Scientist: The target is a eukaryotic ADP-ribosylation factor, with this sequence: MGLTFTKLFSRLFAKKEMRILMVGLDAAGKTTILYKLKLGEIVTTIPTIGFNVETVEYKNISFTVWDVGGQDKIRPLWRHYFQNTQGLIFVVDSNDRDRVVEARDELHRMLNEDELRDAVLLVFANKQDLPNAMNAAEITDKLGLHSLRQRHWYIQSTCATSGEGLYEGLDWLSNNIANKVIIL

The starting design is a 68-residue minibinder: PSVEEFIEILMEADELMERGSREDLEEAERRLKVVIVEMEPEAPGNHVVKVLLTIGQNMLKEAQRRLQ

Here is the predicted structure of the unmutated complex.
């Protein structure tokens, strides 16, 4: 129904190869979002020593889901994998108050990596369909997004299972990746 | 070599690059060239190895840039 997500990313197809990286705690909804994009076959890795990656390649863009809930042994190497990352999507379970501080800590650890310095940040405050979910303003506060002085960021309320909010967030992301390349 | 062995080699090369002396960068470059050759034939059939190969190739480019 309606506009496909492939048209959103068409602004990026003439550019150099890039990665859009999607992260967040386990069970936040990352895989559901990747499937909703309908960009092609999703390739997964077997979780050997905690390395869980799901990737779909479409044109010049690698859409990669990284599940950081595994072992920390490979963590020093991930920065080298994420070279050419222009967009970072952080998915948070808005109904999981018990882990929101853990999510904050993980987000800020990732944002401190030099290889992600140039990535625009999109936060999906996911699971907004649940009656007690934290709203986007509360998630903004709990994740400390206002403290990000050198990062272009946006937060979008989503329900990944219905698809609500995904188009709006990804439209923002695509536009802001495209505009950033011009500012070089 | 196994996936775990590839990871260990890459971790050691990363450590050398973090130390950053010319000698450490040259050693990292040597090890990366070897492990990349070993990973290349396995990558088409193993997505974990594909990821590790990308990591190794990016590390090699960075080490070579710093040695210029």
């Amino acid at each position: 129904m309606g506009l496909t997500f492939t048209k959103l990313f068409s602004r990026l197809f003439a550019k150099k190869e890039m990665r859009i990286l999607m992260v967040g705690l386990d069970a936040a909804g990352k895989t559901t979002i990747l499937y909703k994009l309908k960009l092609g076959e999703i390739v997964t890795t077997i979780p050997t020593i905690g390395f869980n990656v799901e990737t779909v390649e479409y044109k010049n863009i690698s859409f990669t889901v990284w599940d950081v809930g595994g072992q920390d042994k490979i963590r020093p190497l991930w920065r080298h994998y994420f070279q050419n990352t222009q967009g970072l999507i952080f998915v948070v379970d808005s109904n999981d108050r018990d882990r929101v501080v853990e999510a904050r800590d993980e987000l800020h650890r990732m944002l401190n990596e030099d290889e992600l310095r140039d990535a625009v940040l999109l936060v999906f405050a996911n699971k907004q369909d649940l009656p007690n979910a934290m709203n986007a303003a509360e998630i903004t506060d709990k994740l400390g997004l206002h403290s990000l002085r050198q990062r272009h960021w946006y937060i979008q309320s989503t329900c990944a299972t219905s698809g609500e909010g995904l188009y709006e967030g990804l439209d923002w992301l695509s536009n802001n990746i495209a505009n950033k390349v011009i500012i070089l | 070599p196994s996936v775990e062995e590839f990871i260990e080699i890459l971790m050691e090369a990363d450590e050398l690059m973090e130390r950053g002396s010319r000698e450490d960068l040259e050693e990292a470059e040597r090890r990366l060239k070897v492990v990349i050759v070993e990973m290349e034939p396995e990558a088409p059939g193993n997505h974990v190895v594909k990821v590790l190969l990308t990591i190794g190739q990016n590390m090699l480019k960075e080490a070579q840039r710093r040695l210029q």

How does it sit?

Colleague: It docks through helices 1 and 3. From helix 1, I7 touches target I49, L10 and M11 meet target L77, and D14 and E18 form salt bridges with target R79. From helix 3, H47 touches target V43, while V51, T54, I55, N58 and M59 lie along target F51, L77, H80, Y81 and Q83. All structures and binding effects here are computed, not measured in a laboratory.

Scientist: Each mutant is compared with the baseline, the best design so far. Binder E4 only grazes target K73. Is E4->R bad news for binding?

Colleague: No, the prediction is neutral. The arginine has no steady target contact, which probably explains why reversing the charge matters so little.

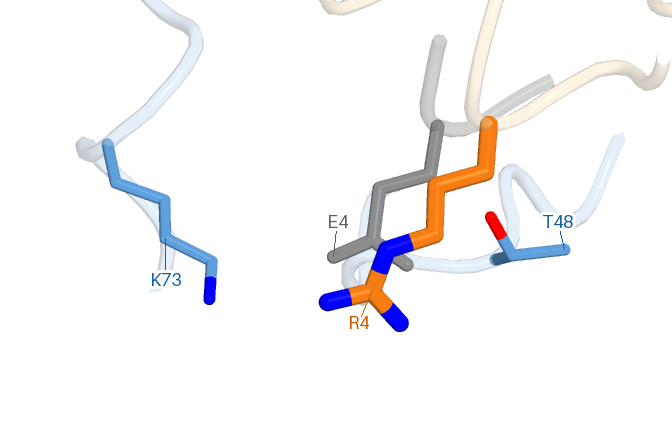
E4->R near target T48 and K73, with the old side chain gray, the new one orange and target residues blue. These views use one predicted model apiece and draw its polar contacts as dashes; the text goes by what most predictions agree on, which may be fewer bonds.

Scientist: Consider V51->Y, where the binder's valine rests against target F51 and Y81. Does it raise, lower or preserve binding?

Colleague: It is predicted to preserve it. The tyrosine keeps Y81 but loses F51, so the extra bulk seems tolerated without being useful.

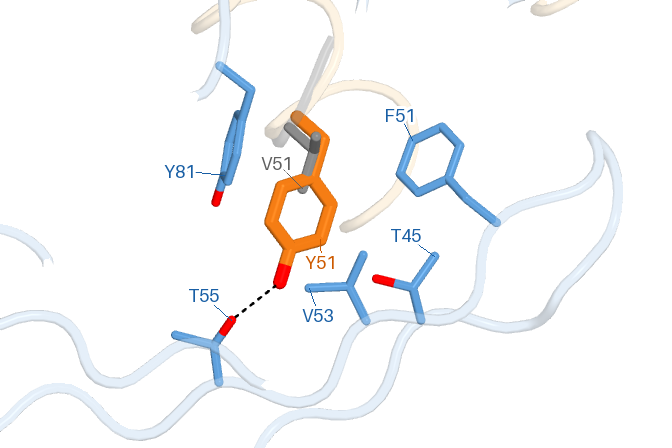
V51->Y with target T45, F51, V53, T55 and Y81.

Scientist: Binder I55 touches target L77 and Y81, and binder M59 touches target H80. Is I55->V with M59->Q an improvement?

Colleague: No, it's modelled as on par. Both replacements keep those partners, and binder M11 adds target I74. The pair appears to leave the packing largely intact.

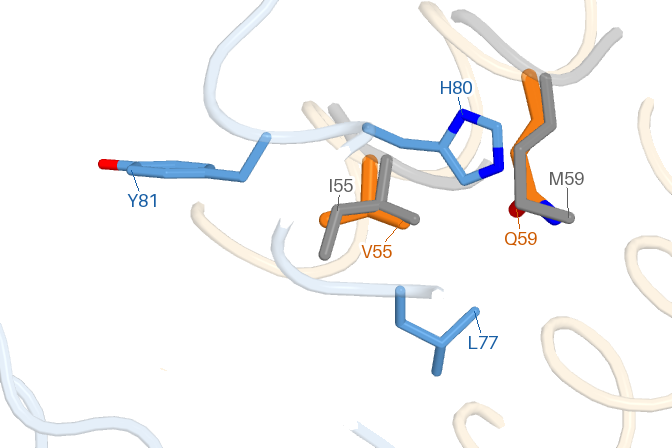
I55->V and M59->Q with target L77, H80 and Y81.

Scientist: E18->W removes the binder's glutamate that pairs with target R79. Does binding suffer?

Colleague: No, predicted binding holds. The tryptophan finds no lasting partner, so that salt bridge looks dispensable, perhaps because binder D14 also pairs with R79.

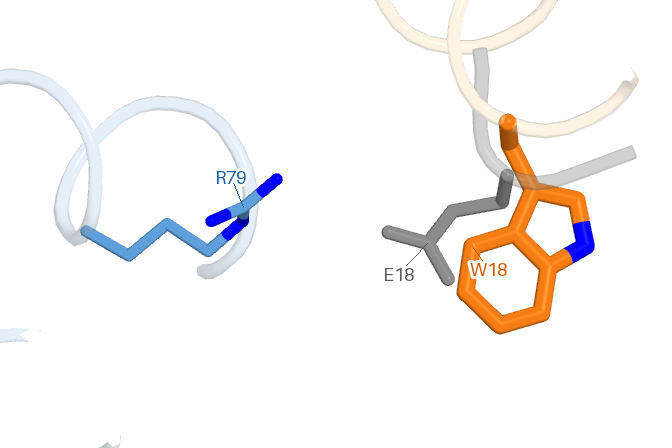
E18->W beside target R79.

Scientist: Take I55->M alone, replacing the binder's isoleucine against target L77 and Y81. Does binding go up, down or nowhere?

Colleague: Up, in the prediction, and this becomes the baseline. Methionine keeps both partners and also reaches target W66 and H80. Binder E4 now touches target I49, and binder M59 touches target L77. A longer, flexible, nonpolar chain probably fits among these aromatic rings better than a branched one.

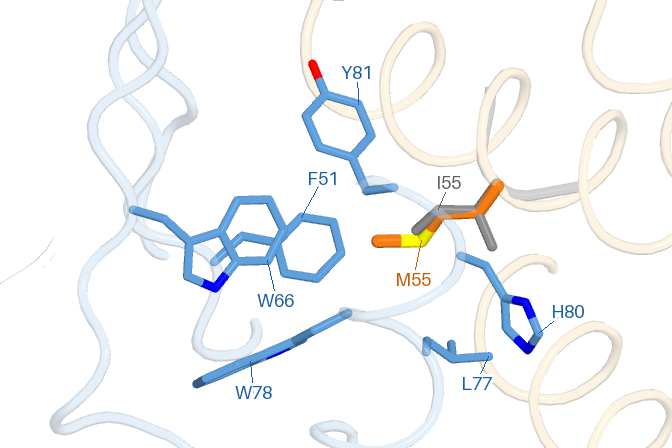
I55->M with target F51, W66, L77, W78, H80 and Y81.

Scientist: Back to the binder's valine on target F51 and Y81. Does V51->S improve on the new baseline?

Colleague: No, it's a large predicted step backward. Serine still touches F51 and hydrogen-bonds to Y81, but binder M55 loses target W66 and binder E4 loses target I49. Binder I7 and D14 gain packing on target I74 and L77. The hydrogen bond is likely a poor substitute for nonpolar bulk between aromatic rings.

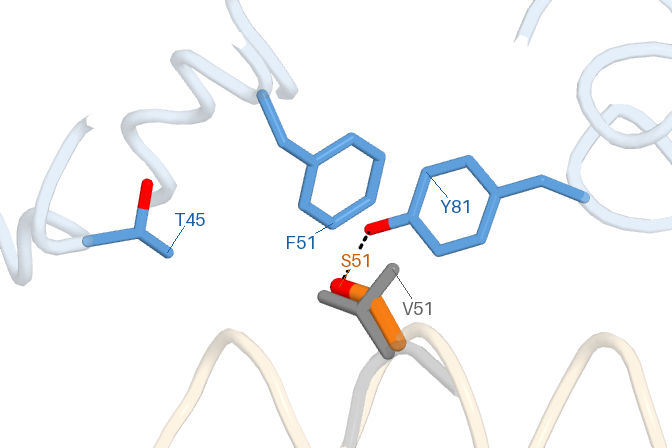
V51->S with target T45, F51 and Y81.

Scientist: Binder N58 hydrogen-bonds to the backbone of target H80 and touches target Q83, while binder M59 lies against target L77 and H80. Is N58->K with M59->E bad news?

Colleague: Yes, predicted binding falls sharply, and the mutant cannot be placed on the target with confidence. Losing the backbone hydrogen bond could be responsible, as could putting a charge beside leucine, but the two mutations can't be separated.

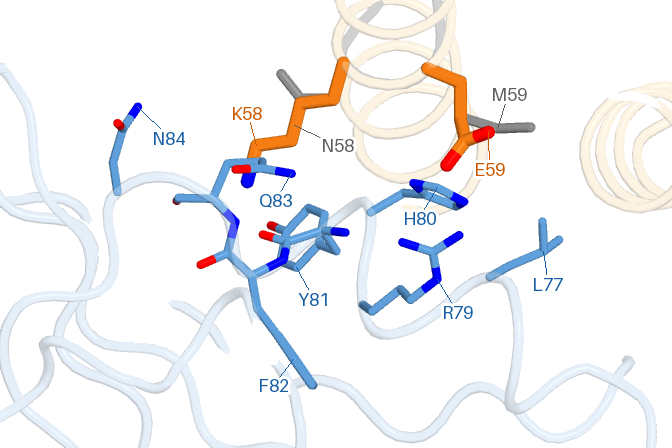
N58->K and M59->E laid onto the baseline's pose, with target L77, R79, H80, Y81, F82, Q83 and N84.

Scientist: Consider V51->I, again at the binder's contact with target F51 and Y81. Is binding raised, lowered or preserved?

Colleague: Preserved, as computed. Isoleucine keeps Y81 and trades F51 for target V53 and W66. Valine, isoleucine and tyrosine all serve where serine does not, suggesting that hydrophobic surface matters more here than exact shape.

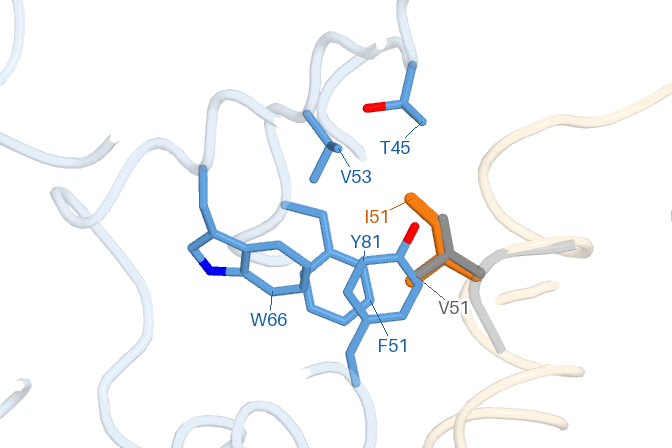
V51->I with target T45, F51, V53, W66 and Y81.

Scientist: Binder L52 just brushes target F51. Is L52->V any better?

Colleague: No, it's expected to be level. The valine makes no steady contact, and target I49 touches binder V48 instead of binder E4. Position 52 seems peripheral.

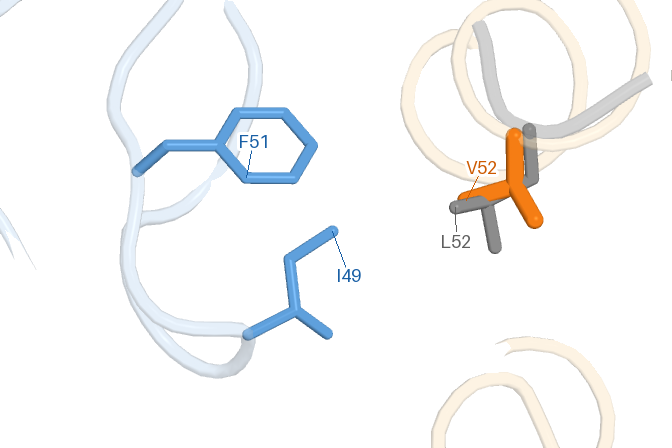
L52->V near target I49 and F51.

Scientist: In the baseline, binder E4 touches target I49 and binder T54 touches target Y81. Does E4->Q with T54->E hurt?

Colleague: No, the predicted effect is neutral. The glutamine loses its hold on the target, while the glutamate keeps Y81 and forms a salt bridge with target R19. Exposed salt bridges often add little because water competes for the charges, though the two mutations might also cancel.

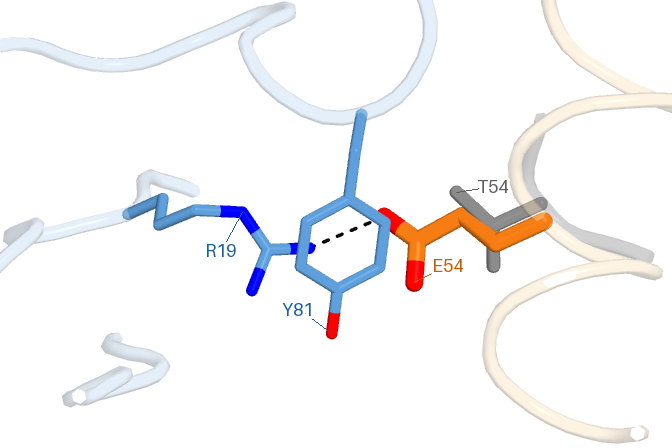
T54->E with target R19 and Y81.

Scientist: Binder M55 lies against target W66, L77, H80 and Y81. Which way does M55->A move binding?

Colleague: Down, by the prediction. Alanine retains only H80 and Y81. Binder M59 loses target L77, although binder I7 picks it up, and binder E4 loses target I49. A methyl group probably leaves the methionine's space underfilled.

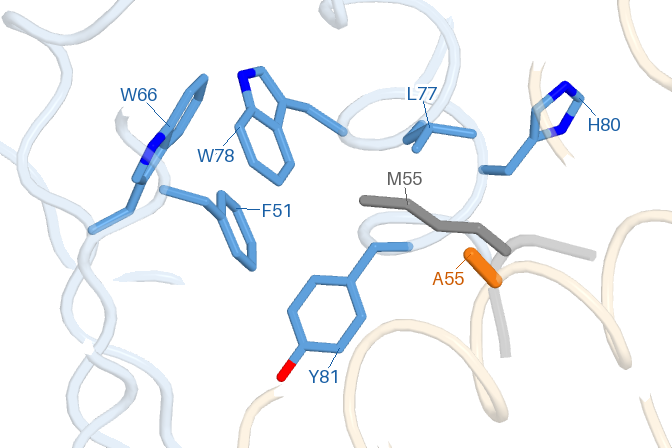
M55->A with target F51, W66, L77, W78, H80 and Y81.

Scientist: Binder H47 now touches target V43 and T45, and binder T54 sits on target Y81. Is H47->V with T54->I an improvement?

Colleague: Yes, a predicted improvement, and both mutations enter the baseline. The valine contacts target T44, T45, V53 and T55, the isoleucine stays on Y81, and binder M55 gains target W78. A smaller residue at 47 may settle closer to the target's strand, and isoleucine may suit the tyrosine ring, but neither can claim the gain alone.

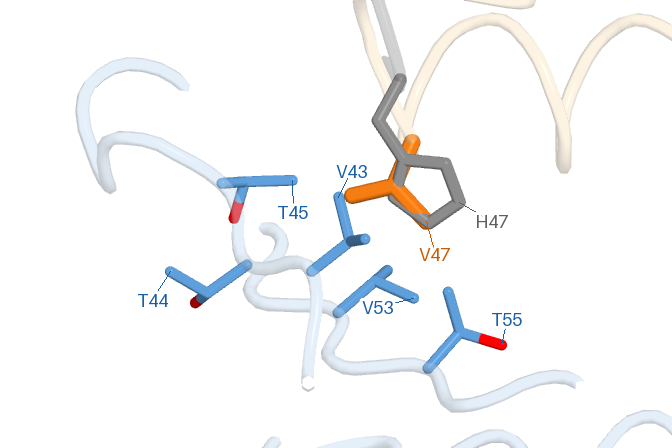
H47->V with target V43, T44, T45, V53 and T55.

Scientist: Binder M55 now contacts target L77, W78, H80 and Y81. Is M55->Q bad news for binding?

Colleague: Yes, the modelled loss is large, and no reliable bound arrangement emerges. Glutamine is about as long as methionine, so the likely problem is burying a polar amide in a mostly nonpolar site.

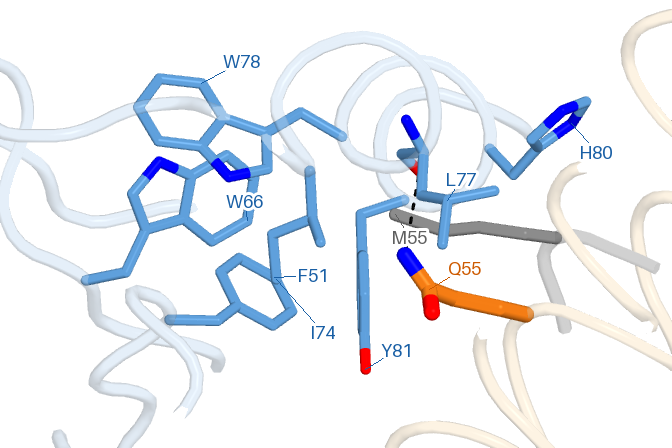
M55->Q with target F51, W66, I74, L77, W78, H80 and Y81.

Scientist: Consider V47->F, replacing the binder's valine against target T44, T45, V53 and T55. Does it raise, lower or preserve binding?

Colleague: It lowers predicted binding. Phenylalanine gains target V43 but loses V53, and binder M55 loses target W78. The ring may be too bulky to let the helix sit close.

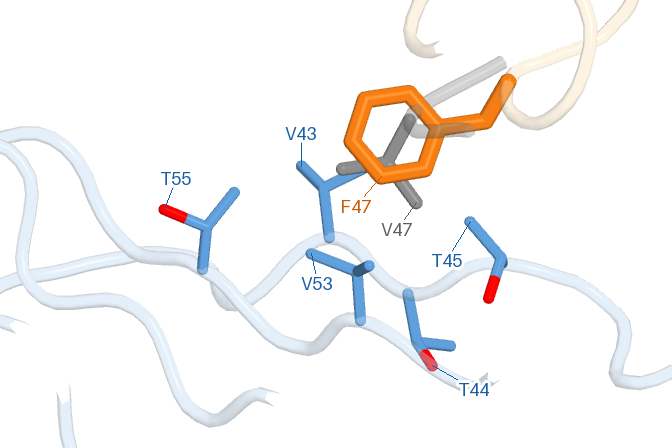
V47->F with target V43, T44, T45, V53 and T55.

Scientist: Binder I9 has no steady contact with the target. Does I9->T beat the baseline?

Colleague: No, they're computed to be on par. Threonine also stays clear of the target, which presumably explains the indifference.

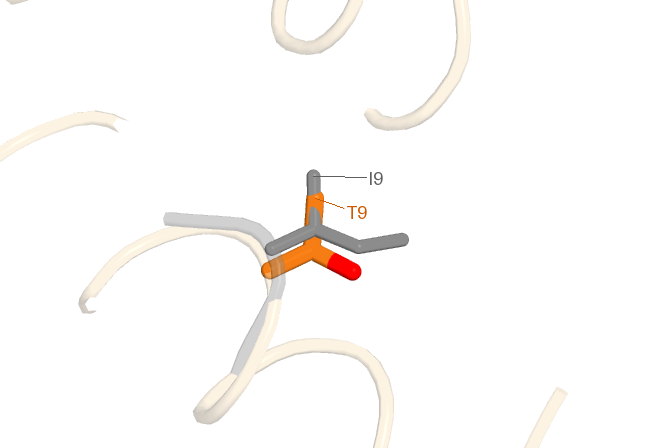
I9->T, with no target residue close enough to draw.

Scientist: Binder M11 touches target P76 and L77, and binder M55 touches target L77, W78, H80 and Y81. Is M11->Y with M55->T a problem?

Colleague: Yes, predicted binding drops a long way. The tyrosine keeps only P76 and the threonine only H80, so both let go of L77. A short, polar residue at 55 is a plausible cause given the other mutants there, but the tyrosine may contribute.

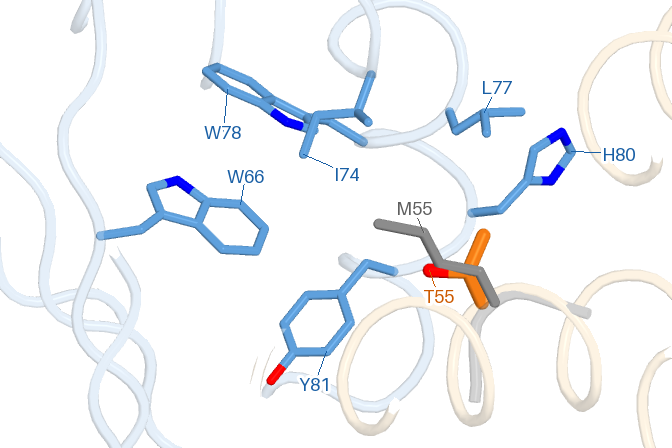
M55->T with target W66, I74, L77, W78, H80 and Y81.

Scientist: E18->D shortens the binder's acid that pairs with target R79. Is binding stronger, weaker or unchanged?

Colleague: About unchanged in the model. Aspartate keeps the salt bridge, and binder I7 touches target I49. Since tryptophan is tolerated too, this position seems undemanding.

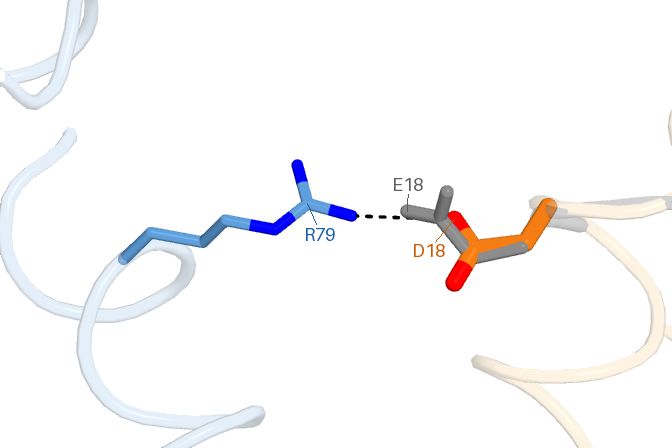
E18->D beside target R79.

Scientist: Return to binder V47, against target T44, T45, V53 and T55. Is V47->S an improvement?

Colleague: Yes, it's predicted to bind better and becomes the baseline. Serine hydrogen-bonds to the backbone of target V43 and to target T55, and it nestles against target V43, V53, E54 and T55. Binder V48 also gains target V53. This spot apparently suits a small side chain whose hydroxyl can reach polar partners.

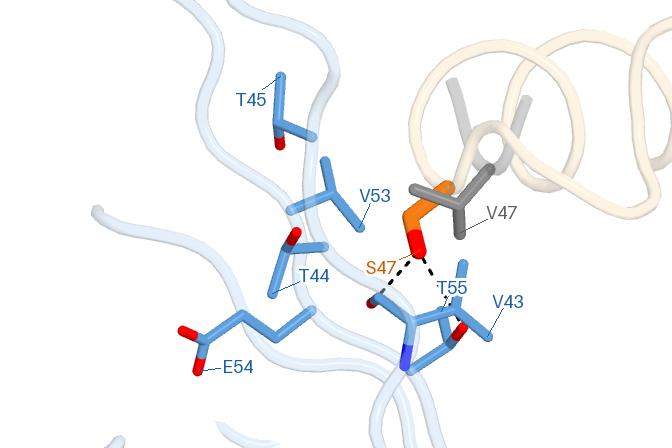
V47->S with target V43, T44, T45, V53, E54 and T55.

Scientist: Which design is best overall?

Colleague: That one, carrying H47->S, T54->I and I55->M. It is predicted to bind far better than the start, with a confidently modelled interface. Its sequence is: PSVEEFIEILMEADELMERGSREDLEEAERRLKVVIVEMEPEAPGNSVVKVLLIMGQNMLKEAQRRLQ

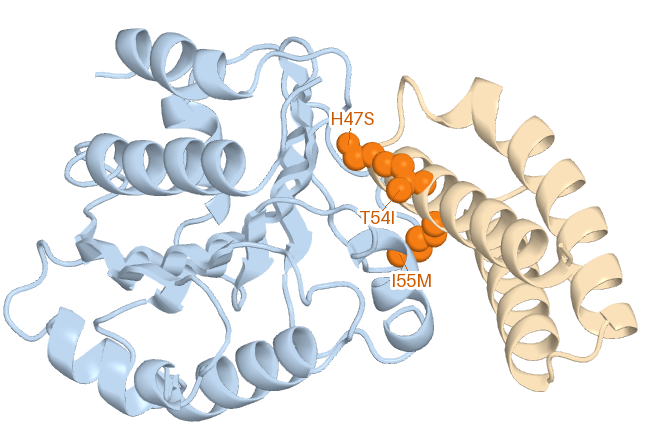
The whole final complex, with the target pale blue, the binder pale orange and side chains that differ from the start as orange spheres.

Scientist: So what does this target want from a binder?

Colleague: The predictions favor a hydrophobic center on helix 3. Binder position 55 does best with methionine against target L77, W78, H80 and Y81, and position 51 needs nonpolar bulk against target Y81 and its neighbors. Position 47 favors a small hydrogen-bonding residue near target V43 and T55. Isoleucine at 54 fits beside target Y81, though its own contribution is unresolved.

Around that center, the best model keeps binder L10 and M11 on target L77, binder D14 on target R79 and H80, and binder N58 and M59 on target H80, although none is tested alone. Binder positions 4, 9, 18 and 52 tolerate the changes tried. The predictions argue against alanine or a polar residue at 55, serine at 51, a bulky ring at 47, and the combination of lysine at 58 with glutamate at 59.